Interviewer: The target is a 2Fe-2S iron-sulfur cluster-binding protein from Hyphomicrobiales: MSISSVSSRRRRSIDPDTKPFTLSLARSGAEIQVRAGQTMLAALQEGGIDIATSCCGGICGACKVGWIEGKPVHRDRILSPYERERYLMVCVAGSDAERLVLDL

The starting antibody Fv is: VH: QVQLQQSGAEVKKPGESLKISCKGSGYDFTDYWIGWVRQMPGKGLEWMGIILPASGYTRYSPSFQGQVTISADKSISTAYMQWSSLKASDTAMYYCARAERTVGGGGSSGILGPFDIWGQGTMVTVSS VL: DIQMTQSPSTLSASVGDRVTITCRASQSIGDFLAWYQQKPGKAPKLLIYQASNLQSGVPSRFSGSESGTEFTLTISSLQPDDFATYYCQQFSGLTLTFGQGTKLEIK

The predicted pose of the binder on its target:
Amino acid sequence: MSISSVSSRRRRSIDPDTKPFTLSLARSGAEIQVRAGQTMLAALQEGGIDIATSCCGGICGACKVGWIEGKPVHRDRILSPYERERYLMVCVAGSDAERLVLDL
Amino acid sequence: QVQLQQSGAEVKKPGESLKISCKGSGYDFTDYWIGWVRQMPGKGLEWMGIILPASGYTRYSPSFQGQVTISADKSISTAYMQWSSLKASDTAMYYCARAERTVGGGGSSGILGPFDIWGQGTMVTVSS
Amino acid sequence: DIQMTQSPSTLSASVGDRVTITCRASQSIGDFLAWYQQKPGKAPKLLIYQASNLQSGVPSRFSGSESGTEFTLTISSLQPDDFATYYCQQFSGLTLTFGQGTKLEIK
């Protein structure tokens, strides 16, 4: 049962979401502020947006959301490169731009 | 049958206001983006802006930001373009078009697709 | 703003010819590119979506391809009905830029 810990070399920047950004939700018209260190999922839930969730670790696909414009930072392990041009996993993804437009 | 029906041709003078319409039928109007495209006489196609009728969320081309207002009334499946003060250089054909919602190669669907359905166009002539 | 540079501006050809029209994007747009045909007095008609996918009802002599930021529309054997103006358009975001167009004329 016990898996020996696997040491991996961590990047110097372990938490790349140190900057806040804005989610613009095209279908609802809402704007949601994502605070530094906050996940998109948490910010959306605070804003009353109901997102399907399961694992919250970016491996099950339940939090897949379409994105329309921005510079998402993908941290999931299940979306293909082609899918990432259209989708992201809000439970783990971030943003390199100040604004990210989602199909919500 | 999916259609976009535009309002009729307009002849106006400089300084007058104008609101033209684009009515969608045969599909769920609120689910698809509607774009507006200008074509000046003898010239190419110019994207002006796009709206999602569900929320009224809009994006304008930088060239047209502040020059026109794009809006929608989802209760009657209609999108609008409006000028507060027309100029002679606004003389053009104006098209509305629906962006396909689910277009994808490789099994993925895009959120915003190409313009798959076009209105017939509204000719606007602005002259003194 | 993503610019689409289309070439040539005008192309003269004969029925039966193979013709090629090119669009270049000013930055990467993936495969989010469409081709339209427009005849005088008519609204544009979608021919190709996602760079290479043929829209339903469009003859198979039309095809599209991509290489990096360069996109090509090919008509394999030109027919009389194909003399028109052709436009590319990118749709990789909410800014939907057209190329300036290529007028295909009878030689």

All structures and outcomes here are computed predictions, not measurements.

With each chain numbered sequentially, how would binding shift with heavy-chain Ser108→Gly / light-chain Phe32→Ala?

Designer: It is predicted to weaken. Ser108 has no consistent target contact, but Phe32 rests against target Glu85 and Arg86, and the mutant cannot be placed reliably. Losing the ring is a plausible cause, though neither mutation is tested alone. The starting design remains the parent sequence.

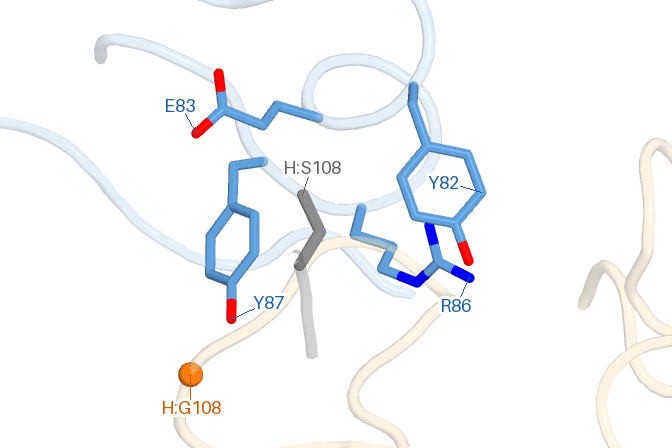
Heavy-chain Ser108→Gly is overlaid on the parent pose near target Tyr82, Glu83, Arg86 and Tyr87, with the old side chain gray, the new orange and the target blue. Each close-up shows one of several predicted models, with close polar atoms joined by dashes; the text counts only contacts that most of the models share.

Interviewer: Is light-chain Ser92→Arg beneficial, detrimental or neutral?

Designer: Beneficial, by a large predicted margin. Serine makes no lasting contact. In a shifted pose, arginine lies against target Trp67 and hydrogen-bonds to the backbones of Ile68 and Glu85. Its length and hydrogen-bond donors probably bridge a gap that serine cannot. This becomes the parent sequence.

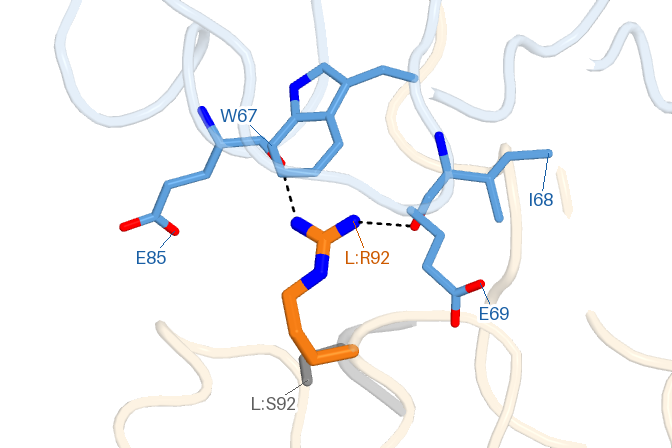
Light-chain Ser92→Arg is shown with target Trp67, Ile68, Glu69 and Glu85.

Interviewer: Characterise the effect of heavy-chain Gly107→Tyr / light-chain Arg92→Tyr.

Designer: Unfavourable: predicted binding suffers greatly. In the parent sequence, the Gly107 backbone bonds to target Tyr87, and Arg92 bonds to two target backbone sites. The mutant has no dependable pose, perhaps because tyrosine cannot reproduce arginine's bridging bonds. Neither mutation is kept.

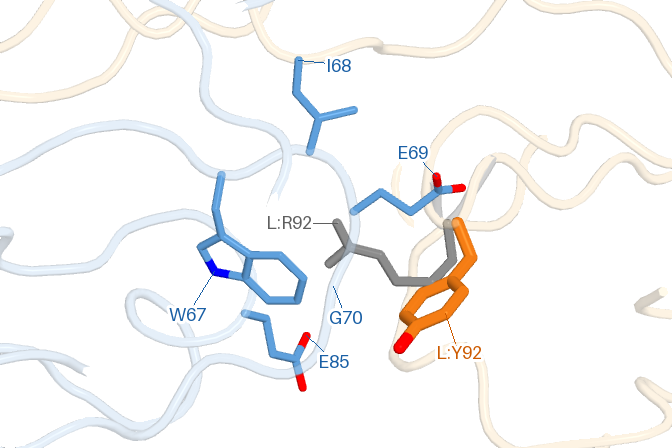
Light-chain Arg92→Tyr is overlaid on the parent pose near target Trp67, Ile68 and Glu85.

Interviewer: How would binding shift with heavy-chain Gly106→Asn / Gly107→Tyr?

Designer: It is expected to stay about the same. Position 106 only grazes target Lys64 and Tyr87 either way, while 107 trades its backbone hydrogen bond to Tyr87 for a faint contact. That tolerance points to Arg92→Tyr as the likelier problem in the previous step. The parent sequence stands.

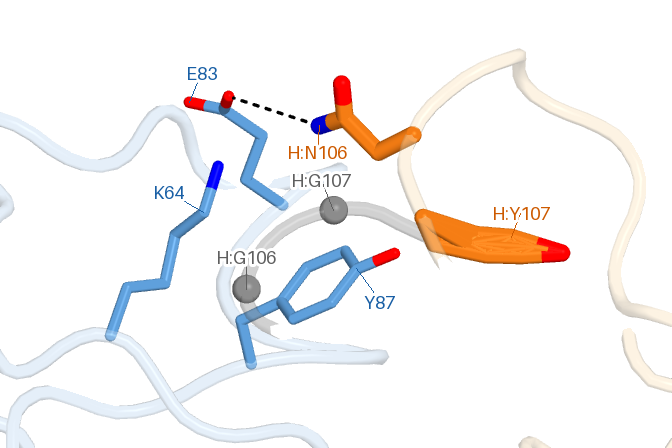
Heavy-chain Gly106→Asn / Gly107→Tyr is shown near target Lys64, Glu83 and Tyr87, with the parent overlaid on the new pose.

Interviewer: Which label fits heavy-chain Ala54→Pro / light-chain Asp31→Glu?

Designer: Strongly detrimental, by prediction. Position 54 skims target Arg27 before and after. Glutamate keeps aspartate's salt bridge to target Arg86, adds contact with Tyr82 and no longer sits close to the negative Glu85. Those contacts don't explain the drop. Elsewhere, heavy-chain Asp31 loses its backbone hydrogen bond to target Arg27, which may contribute. The pair is dropped.

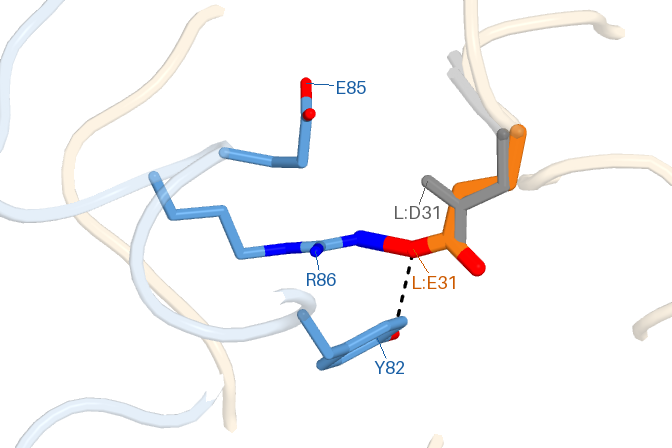
Light-chain Asp31→Glu is shown with target Tyr82, Glu85 and Arg86.

Interviewer: What is the effect of heavy-chain Leu52→Tyr / light-chain Asp31→Leu?

Designer: Very unfavourable for modelled binding. Leu52 sits against target Ala26 and Arg27, and Asp31 pairs with target Arg86. No reliable arrangement emerges for the mutant. Tyrosine may crowd the first site, and leucine cannot form a salt bridge at the second, so either could be responsible. Both are discarded.

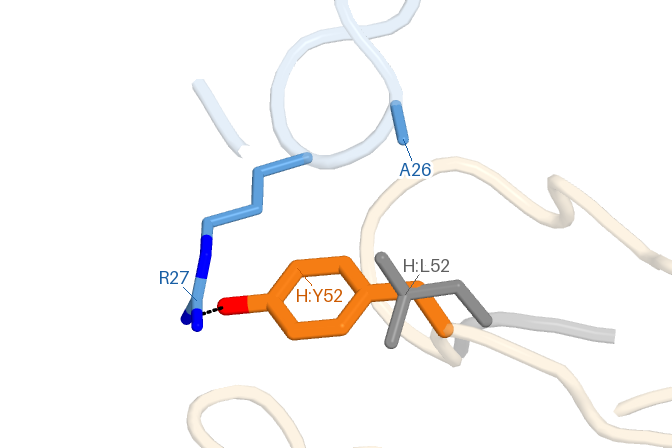
Heavy-chain Leu52→Tyr is shown with target Ala26 and Arg27.

Interviewer: How would binding respond to heavy-chain Ser55→His?

Designer: It is predicted to weaken sharply. Serine hydrogen-bonds to the backbone of target Ala26 and touches Arg27; with histidine, the binder's placement is uncertain. A small hydroxyl probably fits against this target loop where a ring cannot. Serine stays.

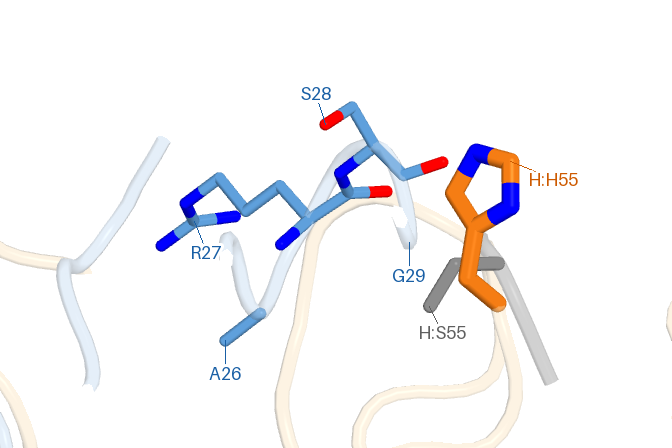
Heavy-chain Ser55→His is shown with target Ala26, Arg27, Ser28 and Gly29.

Interviewer: Choose a label for heavy-chain Leu52→Lys.

Designer: Detrimental, with a large predicted loss. Leucine's contacts with target Ala26 and Arg27 give way to an unresolved pose. Lysine would put a positive charge beside Arg27 and remove a compact, branched surface. A need for that shape would also fit the earlier tyrosine result. Leucine stays.

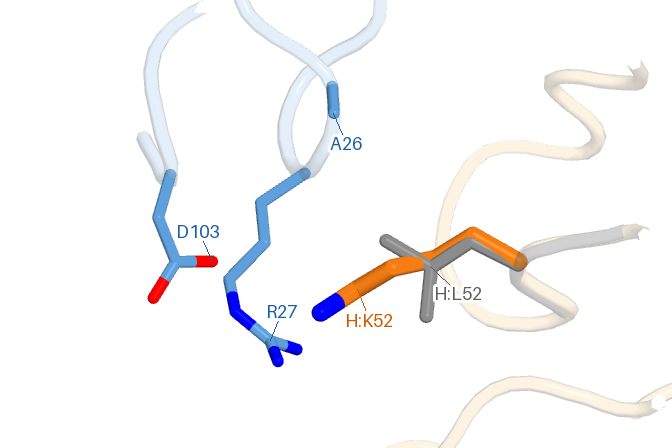
Heavy-chain Leu52→Lys is overlaid on the parent pose near target Ala26, Arg27 and Asp103.

Interviewer: Characterise light-chain Leu94→Ser.

Designer: Unfavourable: computed binding suffers badly. Leucine nestles against target Ile68 and Val101 while its backbone bonds to Glu69. Serine yields no trustworthy pose, and is probably too small and polar to cover that hydrophobic patch. It is not kept.

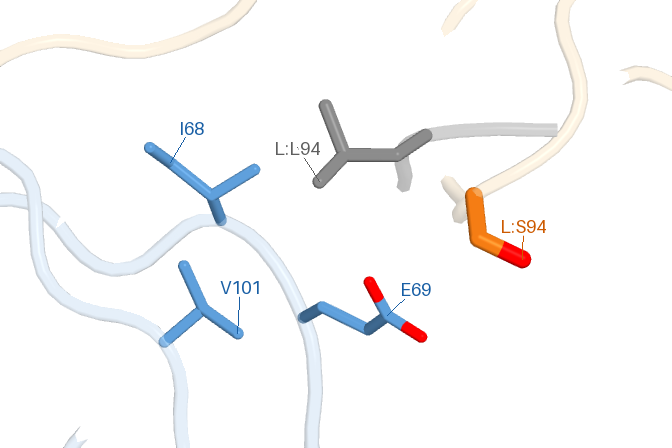
Light-chain Leu94→Ser is shown with target Ile68, Glu69 and Val101.

Interviewer: How would binding shift with light-chain Arg92→Phe?

Designer: It is expected to weaken greatly, and the mutant has no settled placement. Phenylalanine could in principle lie against target Trp67, but its ring cannot supply arginine's hydrogen bonds to the Ile68 and Glu85 backbones. This single mutation suggests that bulk alone is insufficient here. Arginine stays.

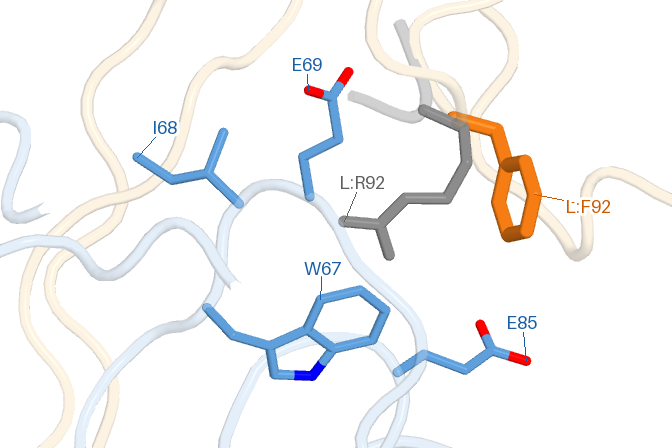
Light-chain Arg92→Phe is overlaid on the parent pose near target Trp67, Ile68, Glu69 and Glu85.

Interviewer: Is heavy-chain Ser109→Asp / light-chain Arg92→Trp beneficial, detrimental or neutral?

Designer: Heavily detrimental in the prediction. Ser109 only brushes target Tyr87, whereas Arg92 engages target Trp67, Ile68 and Glu85. The mutant's contacts cannot be assigned reliably. Tryptophan may share the other aromatics' limitation at 92, but the added negative charge at 109 could also matter. Neither is carried forward.

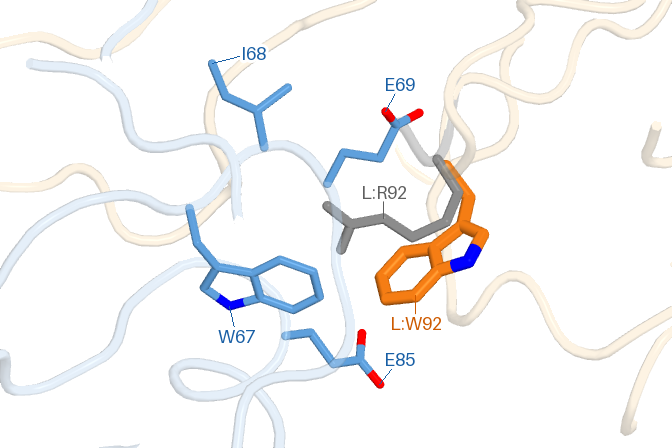
Light-chain Arg92→Trp is overlaid on the parent pose near target Trp67, Ile68, Glu69 and Glu85.

Interviewer: Describe the effect of heavy-chain Arg59→Tyr / light-chain Asp31→Gln.

Designer: Unfavourable: predicted binding falls steeply. Arg59 forms a salt bridge with target Glu69, and Asp31 with target Arg86. Both replacements are uncharged, and no convincing pose remains. Charge pairing probably matters, though the two contributions cannot be separated. The parent sequence is unchanged.

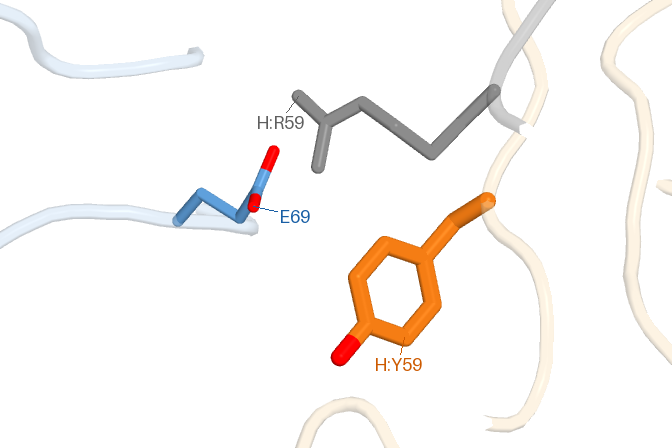
Heavy-chain Arg59→Tyr is shown with target Glu69.

Interviewer: How would binding move with light-chain Gln50→Phe / Gly93→Ser?

Designer: It is predicted to strengthen greatly. Glutamine only skims target Tyr82 and Arg86, while phenylalanine rests against Arg86, a favourable kind of partner for an aromatic ring. Position 93 goes from grazing target Ile68 and Glu69 to grazing only Glu69.

The heavy chain adjusts too: Trp33 meets target Ile68, the Gly104 backbone bonds to target Tyr87, and Ser109 meets target Val65, although Ile111 leaves target Gly66. Neither mutation can take sole credit, and both enter the parent sequence.

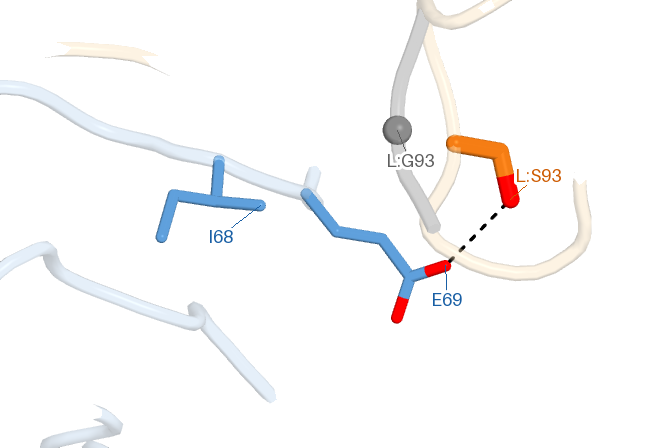
Light-chain Gly93→Ser is shown with target Ile68 and Glu69.

Interviewer: Which label fits light-chain Leu94→Ser on this parent sequence?

Designer: Detrimental again, with a large computed loss. Leucine still covers target Ile68 and Val101 and bonds through its backbone to Glu69, and serine again leaves the pose in doubt. The newly gained contacts apparently cannot replace this hydrophobic one, so leucine stays.

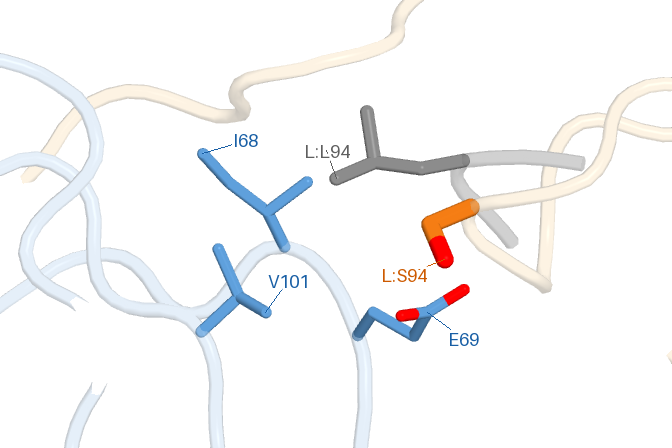
Light-chain Leu94→Ser is overlaid on the parent pose near target Ile68, Glu69 and Val101.

Interviewer: Characterise heavy-chain Gly110→Tyr.

Designer: Unfavourable: modelled binding suffers severely. The backbone hydrogen bond to target Asp103 survives. However, heavy-chain Arg101 loses its salt bridge to Asp103 and its packing against target Arg27, and heavy-chain Trp33 leaves target Ile68. Heavy-chain Ser55 gains contact with Arg27. The bulky ring probably disturbs the surrounding loop, and glycine is retained.

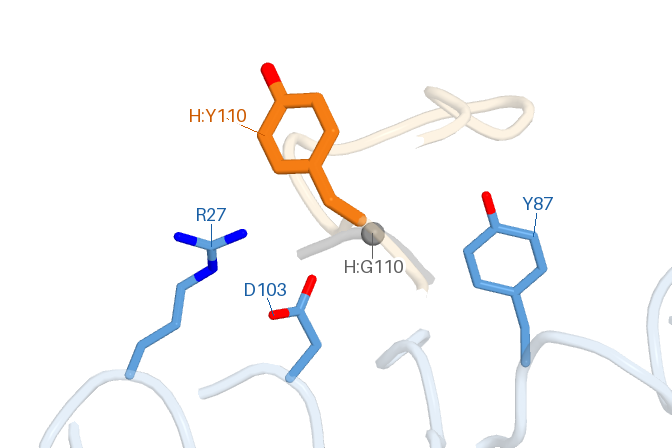
Heavy-chain Gly110→Tyr is shown with target Arg27, Tyr87 and Asp103.

Interviewer: How would binding shift with light-chain Leu94→Tyr?

Designer: It is predicted to weaken sharply. Tyrosine keeps contact with target Ile68 but loses Val101 and the backbone bond to Glu69, and the binder moves. Heavy-chain Ala54 gains target Arg27, and heavy-chain Tyr57 gains target Ile68 and Glu69. Meanwhile, heavy-chain Asp31 loses its salt bridge to Arg27, and heavy-chain Trp33 and Ser55 lose target Ala26 and Ser28, respectively. With serine also faring poorly, the site seems to suit a medium-sized aliphatic side chain. Leucine stays.

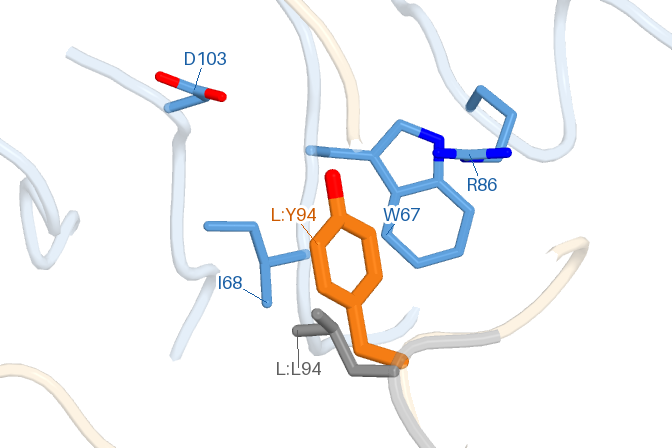
Light-chain Leu94→Tyr is shown near target Trp67, Ile68, Arg86 and Asp103, with the parent overlaid on the new pose.

Interviewer: Choose a label for light-chain Phe50→Gln / Arg92→Phe.

Designer: Detrimental, by a wide predicted margin. This removes the ring against target Arg86, along with an arginine that now adds a salt bridge with target Glu85 to its earlier contacts. No credible pose results. Arg92→Phe was already damaging alone, so this says little about position 50. Neither is kept.

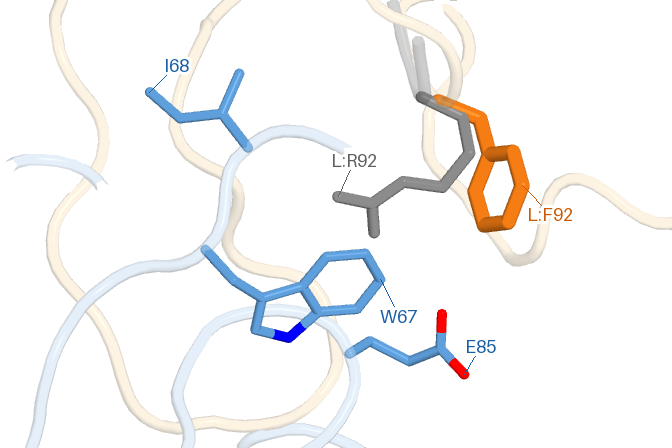
Light-chain Arg92→Phe is overlaid on the parent pose near target Trp67, Ile68 and Glu85.

Interviewer: What is the effect of light-chain Asp31→Gly / Phe50→His?

Designer: Very unfavourable for predicted binding. Both original residues hold target Arg86, one by charge and one by packing, and neither replacement keeps a stable target contact. Heavy-chain Arg101, Gly104 and Ser109 also lose contacts with target Arg27, Tyr87 and Val65, respectively. New packing by heavy-chain Ser55 and Ile111 does not appear to compensate. Releasing Arg86 is a plausible cause, and the pair is dropped.

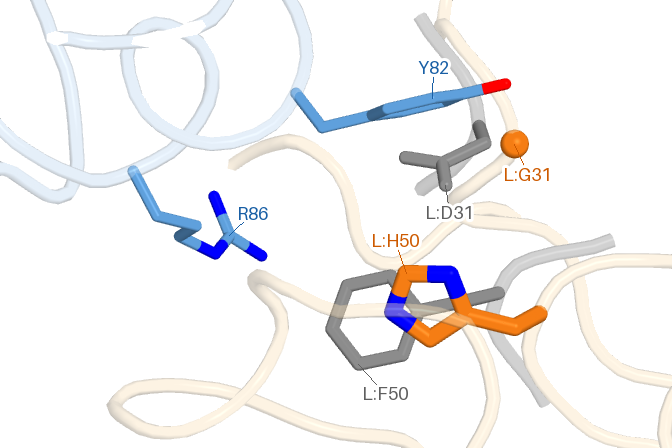
Light-chain Asp31→Gly / Phe50→His is shown with target Tyr82 and Arg86.

Interviewer: Which design comes out best overall?

Designer: The one carrying light-chain Gln50→Phe / Ser92→Arg / Gly93→Ser. It is predicted to bind far better than the start, with a confidently modelled interface: VH: QVQLQQSGAEVKKPGESLKISCKGSGYDFTDYWIGWVRQMPGKGLEWMGIILPASGYTRYSPSFQGQVTISADKSISTAYMQWSSLKASDTAMYYCARAERTVGGGGSSGILGPFDIWGQGTMVTVSS VL: DIQMTQSPSTLSASVGDRVTITCRASQSIGDFLAWYQQKPGKAPKLLIYFASNLQSGVPSRFSGSESGTEFTLTISSLQPDDFATYYCQQFRSLTLTFGQGTKLEIK

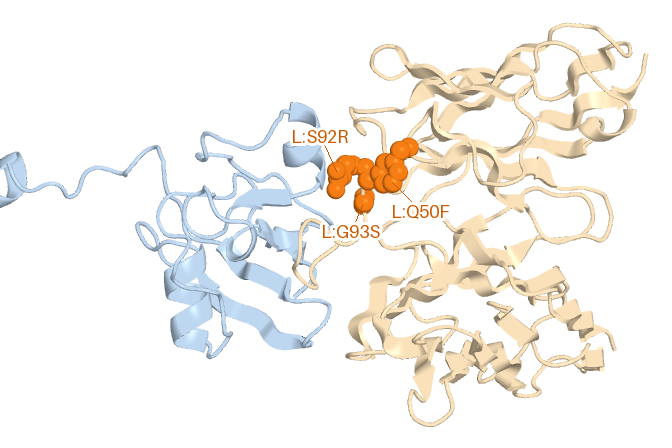
The whole final complex shows the target pale blue, the binder pale orange and the side chains that differ from the start as orange spheres.

Interviewer: What does this target want from a binder?

Designer: The predictions favour arginine at light-chain 92, long enough to lie against target Trp67 while bonding to Ile68 and Glu85, and leucine at light-chain 94 over target Ile68 and Val101. Around target Arg86, they favour an acid and aromatic rings, supplied by light-chain Asp31, Phe32 and Phe50, though that evidence comes from paired mutations.

Against target Ala26 and Arg27, they favour a compact hydrophobic residue at heavy-chain 52 and a small hydroxyl at heavy-chain 55. Heavy-chain 110 does better as glycine, beside target Asp103. The modelled interface also includes salt bridges from heavy-chain Asp31, Arg59 and Arg101 to target Arg27, Glu69 and Asp103, respectively, none tested alone.

They disfavour aromatics at light-chain 92, serine or tyrosine at light-chain 94, lysine at heavy-chain 52, rings at heavy-chain 55 or 110, and probably the removal of salt bridges. Heavy-chain 106 and 107 accept the larger residues tried, with no predicted gain.